The target is the iron-sulfur cluster assembly accessory protein from Fulvivirga sediminis.

Target sequence: MDGLVPVTLTPKAVEEVKNIMTNKNIPEGYSLRIGIKGAGGCAGFTYMLGFDQKKDNDLEYKQDGIPVLVQKRETMYLLGLEVDFYEGADARGFTFVKTGENVPQ

Starting nanobody binder, numbered sequentially along the chain: QVQLQESGGGLVQPGGSLRLSCAASGSISSFNIMGWYRQTPGNQRELVATISSGGITEYADSLKGRFTISRENAENTVYLQMNSLKPEDTAIYYCKYLQKITLFAFENYWGQGTQVTVSS

In silico complex, binder last:
């Protein structure tokens, strides 16, 4: 588990996370949580992002000064996930894309 | 799960035109953004154009006027009309599909890419 980084953040995503942590009253000691919602397996799931305190079953690591939490049992679903930030004319938000699958660059 | 099928690339003379298409299939959301990015060797991919399911468009400043994006929502298909093509437009063109999953989060899908070559 040491050195495992299942989810990576782009520079744009890091900038927005830092902005949120500074400007949205995120309590000290809270970290960026990347996870899934849903049953998993055949039932499927969606990606989720939020801020939370570390729990006993979390993998914790830092990326560009951002403390990141991932539940250990969810790491297999998140391997190779890239979090970016989209800003367009009528939408803005974090984006989730799997690296190694049809990803240009 | 979304699959993207790109078509319409190829070889064209300077000053010519091409029309790219990209069809999305699978679990399609009601709000999504489709579009095109392009990439040359050794460079980062760059925005060409996007269009939301609501019809809002965005273009790279340098390409506005020569390239026009449109979409057919009933078929979840986006089109890029490329006119007055120049050798500098030579690149791999990638379809992009953004699917809304929550108010502030999206899943991002890329097509396999289609080569456009403008040779003098």
């Amino acid at each position: 588990m040491d050195g495992l980084v299942p989810v990576t953040l782009t520079p744009k995503a890091v900038e927005e996370v830092k902005n949120i942590m500074t400007n949205k009253n995120i309590p000290e000691g809270y970290s960026l949580r990347i996870g899934i919602k849903g049953a998993g397996g055949c039932a499927g799931f969606t990606y989720m992002l939020g801020f939370d305190q570390k729990k006993d079953n979390d993998l914790e690591y830092k990326q560009d000064g951002i403390p990141v939490l991932v539940q250990k049992r969810e790491t297999m679903y998140l391997l190779g996930l890239e979090v970016d930030f989209y800003e367009g004319a009528d939408a803005r938000g974090f984006t989730f894309v799997k690296t190694g699958e049809n990803v240009p660059q | 799960q979304v699959q993207l099928q790109e078509s319409g690339g190829g070889l064209v003379q300077p000053g010519g035109s091409l029309r790219l298409s990209c069809a999305a299939s699978g679990s399609i959301s009601s709000f999504n953004i489709m579009g095109w990015y392009r990439q040359t060797p050794g460079n980062q991919r760059e925005l060409v154009a996007t269009i939301s399911s609501g019809g809002i468009t965005e273009y790279a400043d340098s390409l506005k006027g020569r390239f026009t994006i449109s979409r057919e929502n009933a078929e979840n298909t986006v089109y890029l009309q490329m006119n007055s093509l120049k050798p500098e437009d030579t690149a791999i063109y990638y379809c992009k599909y953004l699917q809304k999953i929550t108010l502030f989060a999206f899943e991002n899908y890329w097509g396999q890419g289609t080569q456009v070559t403008v040779s003098s």

Every structure and outcome described here is a computational prediction, and none has been measured.

## Ser52 to alanine

What happens when the binder takes the mutation S52A in CDR2? The variant ranks lower than the starting design. Ser52 forms a hydrogen bond with the target's Asp90, and with alanine there the model finds no reliable binding arrangement. Alanine is serine without its hydroxyl, so the missing bond to the carboxylate is the likely cause.

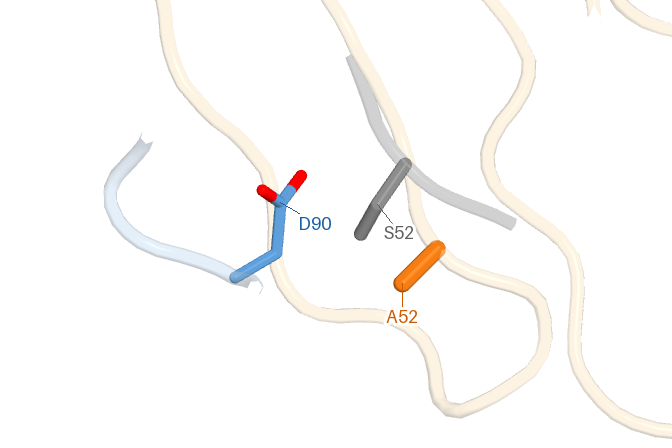
S52A is shown beside Asp90, with the old side chain in gray, the new one in orange and the target in blue. Each close-up shows one of several predicted models, with close polar atoms joined by dashes; only those that persist from model to model count as bonds in the text.

## Leu98 to glycine

How does the binder respond to L98G in CDR3? It is predicted to bind much more weakly. Leu98 rests against the target's Tyr86 and Thr95, whereas the glycine variant cannot be placed with confidence. Removing the side chain probably leaves a gap beside the tyrosine ring, and glycine may also loosen the backbone.

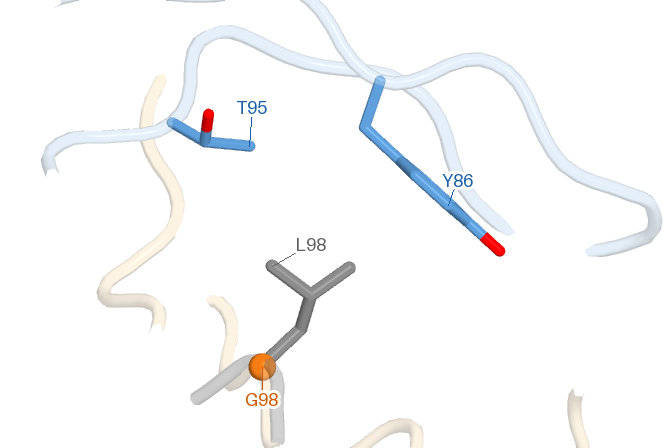
L98G is overlaid on the earlier design's pose, with the target's Tyr86 and Thr95.

## Phe104 to leucine

What does F104L, further along CDR3, do to the design? The ranking is essentially unchanged, and the starting design stays in place. The binder's Phe104 makes a backbone-to-backbone hydrogen bond with the target's Phe94, and leucine makes the same one. Since this bond uses only main-chain atoms, the aromatic ring appears to be optional.

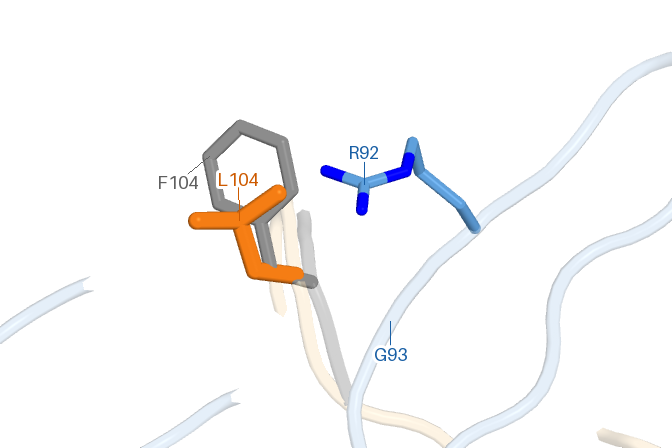
F104L is shown near the target's Arg92 and Gly93.

## Phe106 to alanine

How does F106A, also in CDR3, fare? By the model, this variant is far less likely to bind. The binder's Phe106 lies against the target's Ala91, Gly93 and Thr95, while its backbone hydrogen-bonds to the target's Phe94 and Phe96. With alanine, no dependable complex emerges. Alanine could make the same backbone bonds in principle, which suggests that the ring itself matters, covering a surface left open by small target residues.

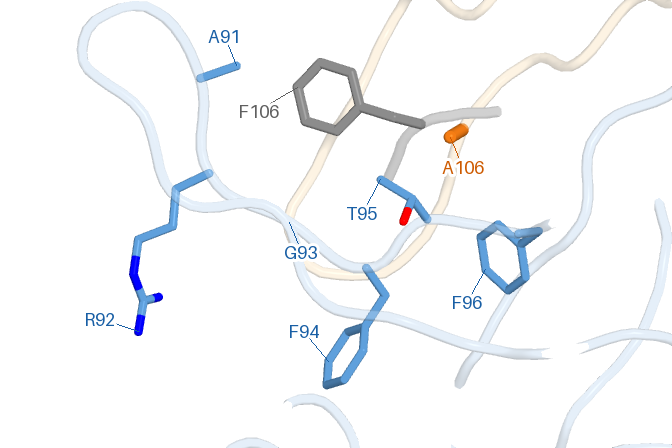
F106A is shown with the target's Ala91, Arg92, Gly93, Phe94, Thr95 and Phe96.

## Leu98 to proline

What if the binder takes L98P? It underperforms in silico by a wide margin. Leucine's contacts with the target's Tyr86 and Thr95 again give way to an uncertain placement. Proline is nonpolar, but its ring curls back onto the backbone and removes an amide hydrogen. Both glycine and proline lack leucine's reach and tend to disturb strands, so either lost packing or altered backbone shape could be responsible.

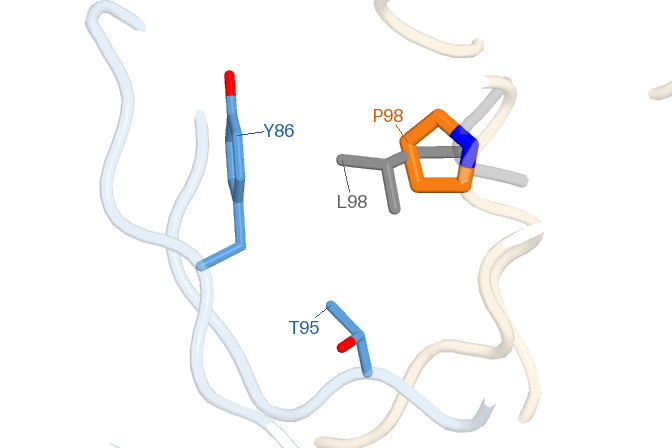
L98P is superimposed on the earlier design's pose, next to the target's Tyr86 and Thr95.

## Ile56 to valine

What is the effect of I56V in CDR2? The variant ranks about level with the starting design and is not adopted. The binder's Ile56 sits against the target's Asp90, and valine keeps that contact. Both side chains are nonpolar and branch at the beta carbon, right next to the backbone, so isoleucine's extra carbon seems to add little.

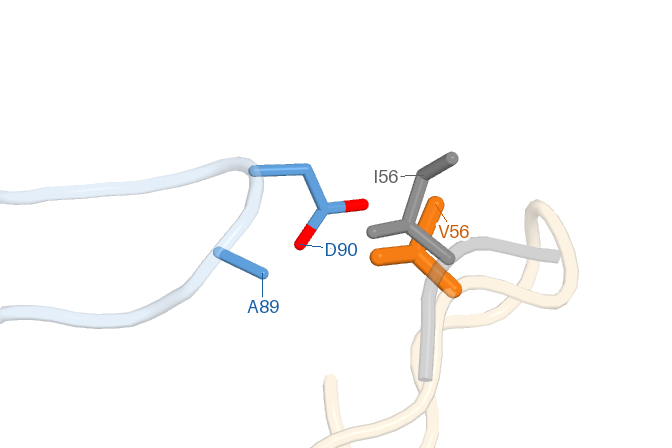
I56V is shown with the target's Ala89 and Asp90.

## Ala105 to glycine

What follows from A105G in CDR3? Predicted binding becomes much weaker. The binder's Ala105 only grazes the target's Phe94 and Phe96, yet the glycine variant has no well-defined position on the target. Such light contact hardly explains so large a drop. One possibility is that glycine's flexibility unsettles the stretch between binder residues 104 and 106, both of which bond to the target's backbone.

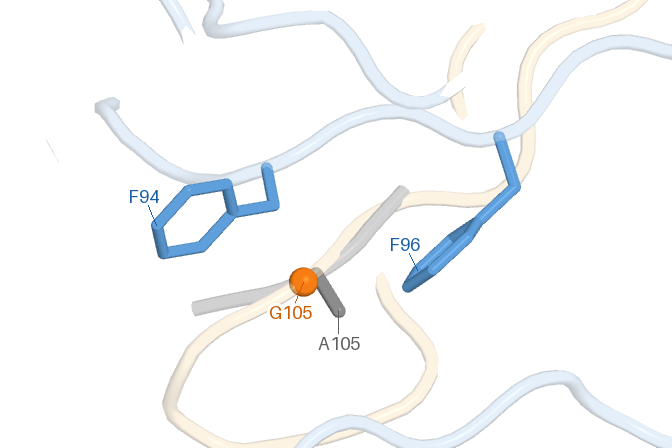
A105G is shown beside the target's Phe94 and Phe96.

## Ile56 to asparagine

How does I56N compare with the starting design? It ranks lower. Isoleucine's packing against the target's Asp90 is replaced by no contact that can be trusted, because the predicted complex is uncertain. An amide could in theory hydrogen-bond to aspartate, but this position seems to prefer the compact nonpolar shape shared by isoleucine and valine.

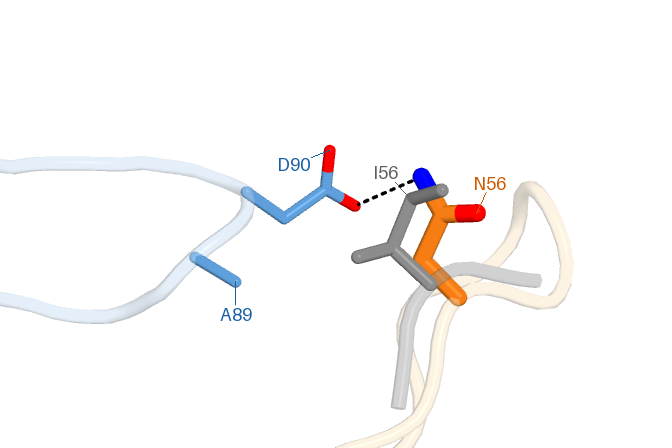
I56N is shown near the target's Ala89 and Asp90.

## Ile56 to leucine

And what about I56L? The model makes this variant less likely to bind. Where isoleucine leans on the target's Asp90, leucine yields no convincing arrangement. The two have identical atoms, so hydrophobicity alone cannot be the requirement. Leucine and asparagine both branch one carbon further out than isoleucine and valine, which points to beta branching as the useful feature.

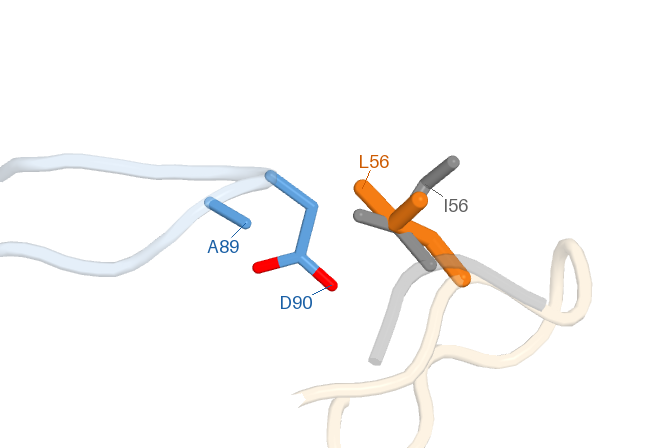
I56L is shown alongside the target's Ala89 and Asp90.

## Ile33 to asparagine

What does I33N in CDR1 bring? The variant ranks far below the starting design. The binder's Ile33 presses on the target's Tyr86, and with asparagine the model cannot settle on a complex. An aromatic ring is a good partner for a hydrocarbon side chain, whereas a polar amide would probably give up its bonds to water for little return.

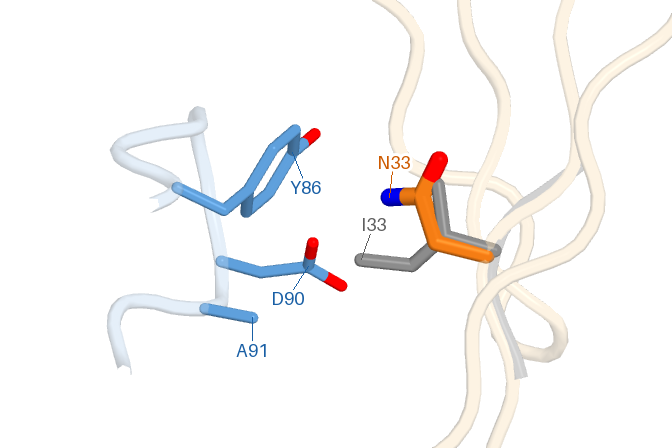
I33N is laid over the earlier design's pose, with the target's Tyr86, Asp90 and Ala91.

## Phe106 to aspartate

How does the design behave with F106D? It is predicted to bind far more weakly. Phenylalanine's packing on the target's Ala91, Gly93 and Thr95 and its two backbone bonds give way to an unreliable placement. Like alanine, aspartate lacks the broad nonpolar face that seems to be needed here, and burying its charge would be an added cost.

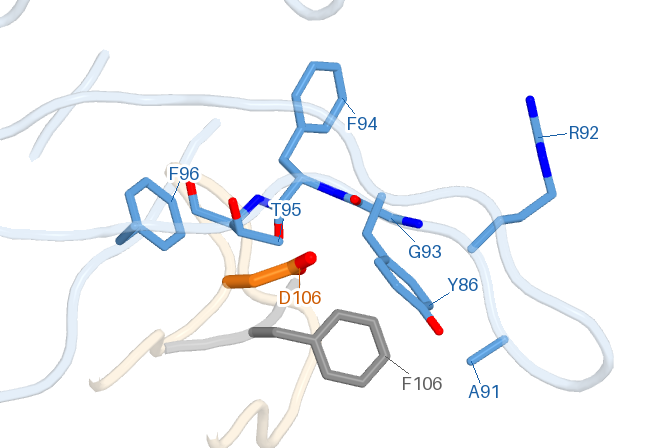
F106D is overlaid on the earlier design's pose, with the target's Tyr86 and the stretch from Ala91 to Phe96.

## Asn108 to valine

What happens with N108V in CDR3? The variant outperforms the starting design in silico and becomes the best design so far. The binder's Asn108 offers only a backbone hydrogen bond to the target's Phe96. Valine keeps it and adds packing against the target's Thr95 and Val97, although the binder's Leu98 loses touch with Thr95. Valine is nonpolar and favors an extended backbone, so it plausibly suits a position that pairs with a target strand.

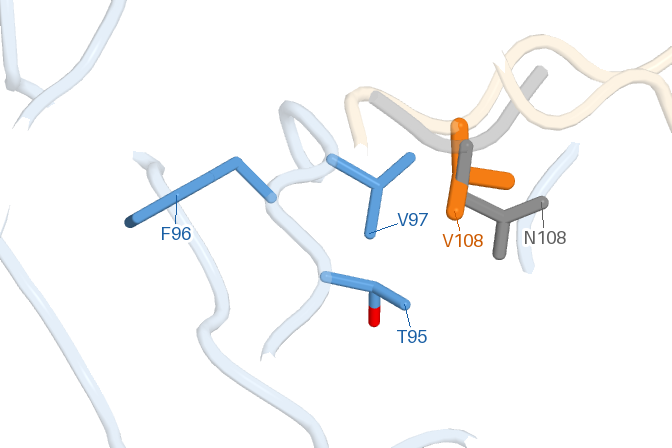
N108V is shown with the target's Thr95, Phe96 and Val97.

## Thr102 to serine

With Val108 in place, what does T102S in CDR3 do? It ranks higher and is carried forward along with N108V. Neither threonine nor serine at this binder position makes lasting contact with the target, and the neighboring Ile101 loses a contact with the target's Thr46. The contacts therefore do not explain the gain, though dropping a methyl group might let the loop turn more easily.

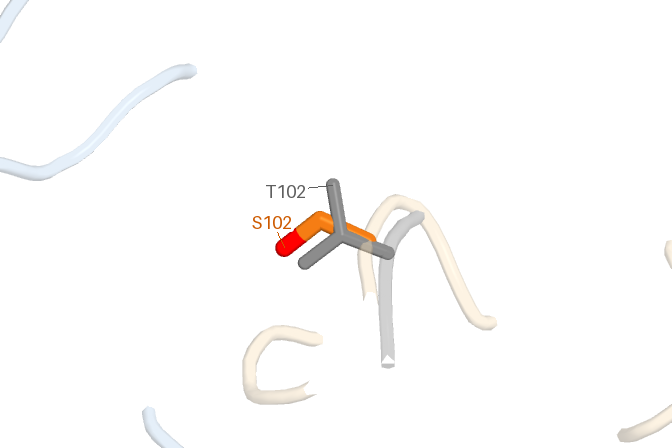
T102S is shown with no target residue close enough to be drawn.

## Ile101 to glycine

How does I101G, next door in CDR3, turn out? It falls far below the best design so far in the ranking. The binder's Ile101 nestles against the target's Tyr47 and Phe96, while the glycine variant has no trustworthy bound position. These two rings offer a hydrophobic patch, and glycine presumably leaves it uncovered while making the loop floppier.

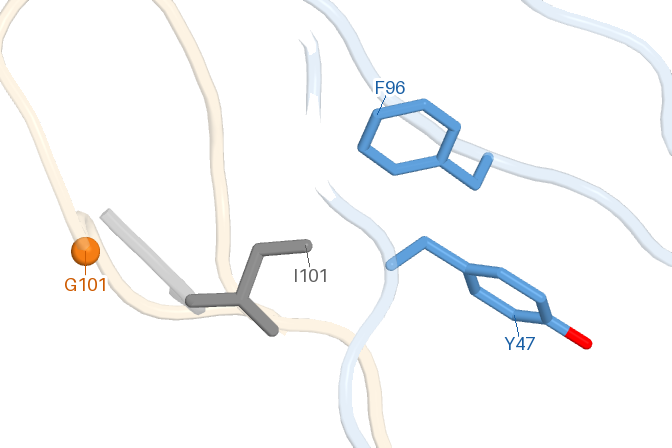
I101G is shown beside the target's Tyr47 and Phe96.

## Gly54 to arginine

What comes of G54R in CDR2? The variant is predicted to bind more tightly, and the mutation joins N108V and T102S in the best design so far. Gly54 has no persistent contact with the target, but arginine forms a salt bridge with the target's Asp90. The binder also gains packing from Ser52 on Asp90, Ile56 on Ala89 and Phe106 on Ala91. The long, positively charged side chain may help seat the binder against this acidic target loop.

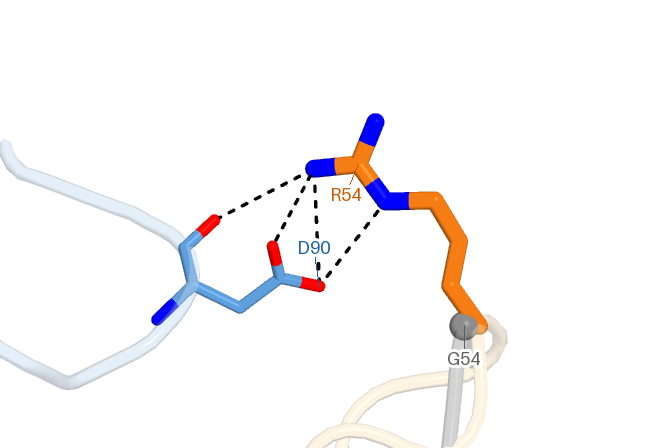
G54R is shown with the target's Asp90.

## Lys96 to isoleucine

What is the result of K96I near the start of CDR3? It underperforms the best design so far in silico. The binder's Lys96 just brushes the target's Tyr86, whereas isoleucine makes no regular contact, and the binder's Ser52 stops packing on the target's Asp90. These small changes explain little. Lysine's length or charge may support the surrounding structure indirectly.

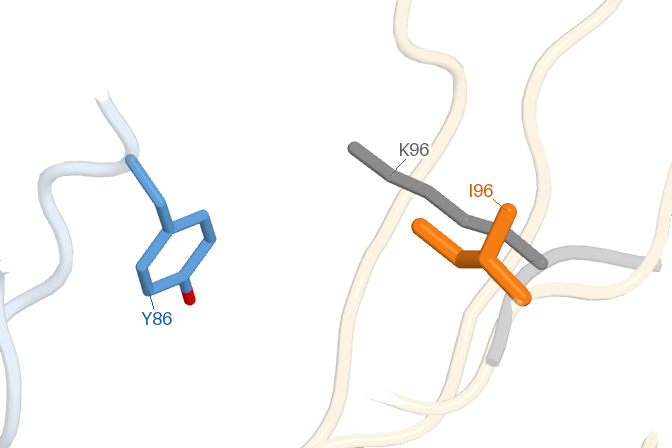
K96I is shown near the target's Tyr86.

## Ile33 to threonine

How does I33T in CDR1 affect the design? By the model, binding becomes much less likely. Isoleucine packs on the target's Tyr86, but threonine instead touches and hydrogen-bonds to the target's Asp90. The binder's Ser52 loses its own bond to Asp90, its Phe31 loses contact with Asp90 and Ala91, and its Glu58 ends up near Asp90, like charge against like. The binder's Phe106 does gain a contact with the target's Arg92, but the new contacts apparently cannot offset the disruption. Together with the asparagine result, this suggests that position 33 needs a nonpolar partner for Tyr86.

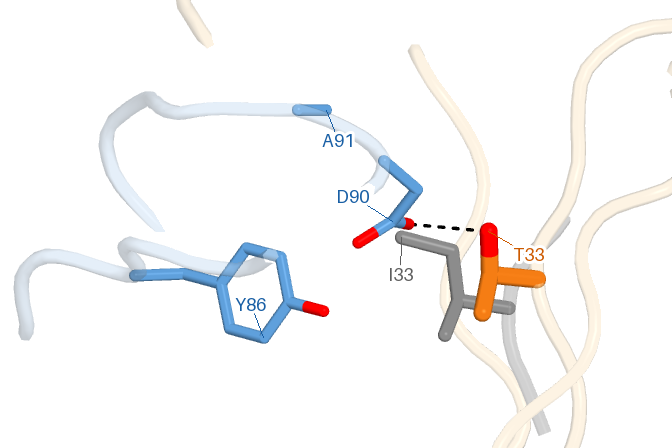
I33T is shown with the target's Tyr86, Asp90 and Ala91.

## Gln99 to asparagine

What does Q99N in CDR3 change? The variant performs about as well in silico as the best design so far and is not kept. Neither amide stays in contact with the target, which may be why shortening it matters little. Elsewhere, the binder's Arg45 and Trp110 lose contact with the target's Pro104, and its Phe106 with the target's Gly93, at no clear cost to the ranking.

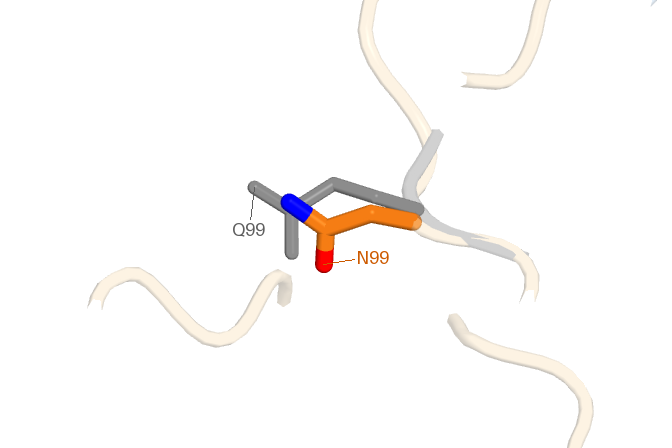
Q99N is shown without target residues, as none is near enough to draw.

## Thr50 to glycine

How does T50G in CDR2 fare? Predicted binding stays much the same, so the mutation is left out. The binder's Thr50 only skims the target's Tyr86, and glycine has no lasting contact, while the binder's Glu58 gains a hydrogen bond to that tyrosine. The threonine may contribute little, or the new bond may make up for its loss.

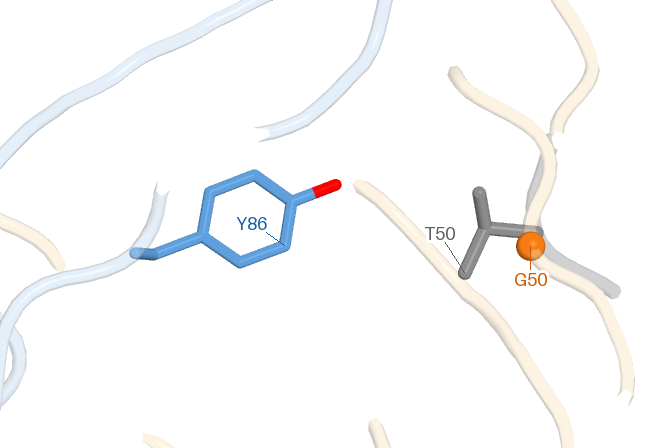
T50G is shown beside the target's Tyr86.

## What the predictions favor

The best design overall carries G54R, T102S and N108V. It ranks far higher than the starting design, though its predicted interface is only moderately confident.

Final sequence: QVQLQESGGGLVQPGGSLRLSCAASGSISSFNIMGWYRQTPGNQRELVATISSRGITEYADSLKGRFTISRENAENTVYLQMNSLKPEDTAIYYCKYLQKISLFAFEVYWGQGTQVTVSS

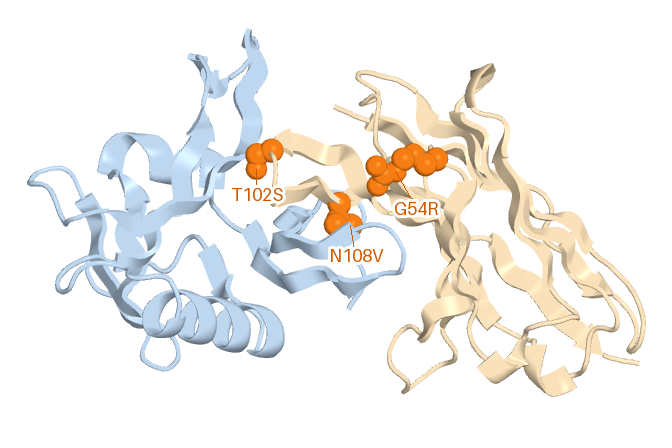
The whole final complex is shown with the target in pale blue, the binder in pale orange and the side chains that differ from the start as orange spheres.

The predictions favor a CDR3 that pairs with the target's strand at Phe94 and Phe96, through the backbone of binder positions 104, 106 and 108. Position 104 accepts phenylalanine or leucine, while 106 does best with its large ring over the target's Ala91 and Gly93. Valine at 108 adds nonpolar contact with the target's Thr95 and Val97.

The target's aromatic residues call for hydrophobic partners: the binder's Ile33 and Leu98 for Tyr86, and its Ile101 for Tyr47 and Phe96. Around the target's Asp90, the model prefers a hydroxyl at binder position 52, arginine at 54 and a beta-branched nonpolar side chain at 56. It also favors the binder's Lys96 and Ser102, for reasons the contacts leave unclear.

The changes to avoid, according to these predictions, are polar residues at binder position 33, leucine or asparagine at 56, a small or acidic side chain at 106, proline at 98, and glycine at 98, 101 or 105.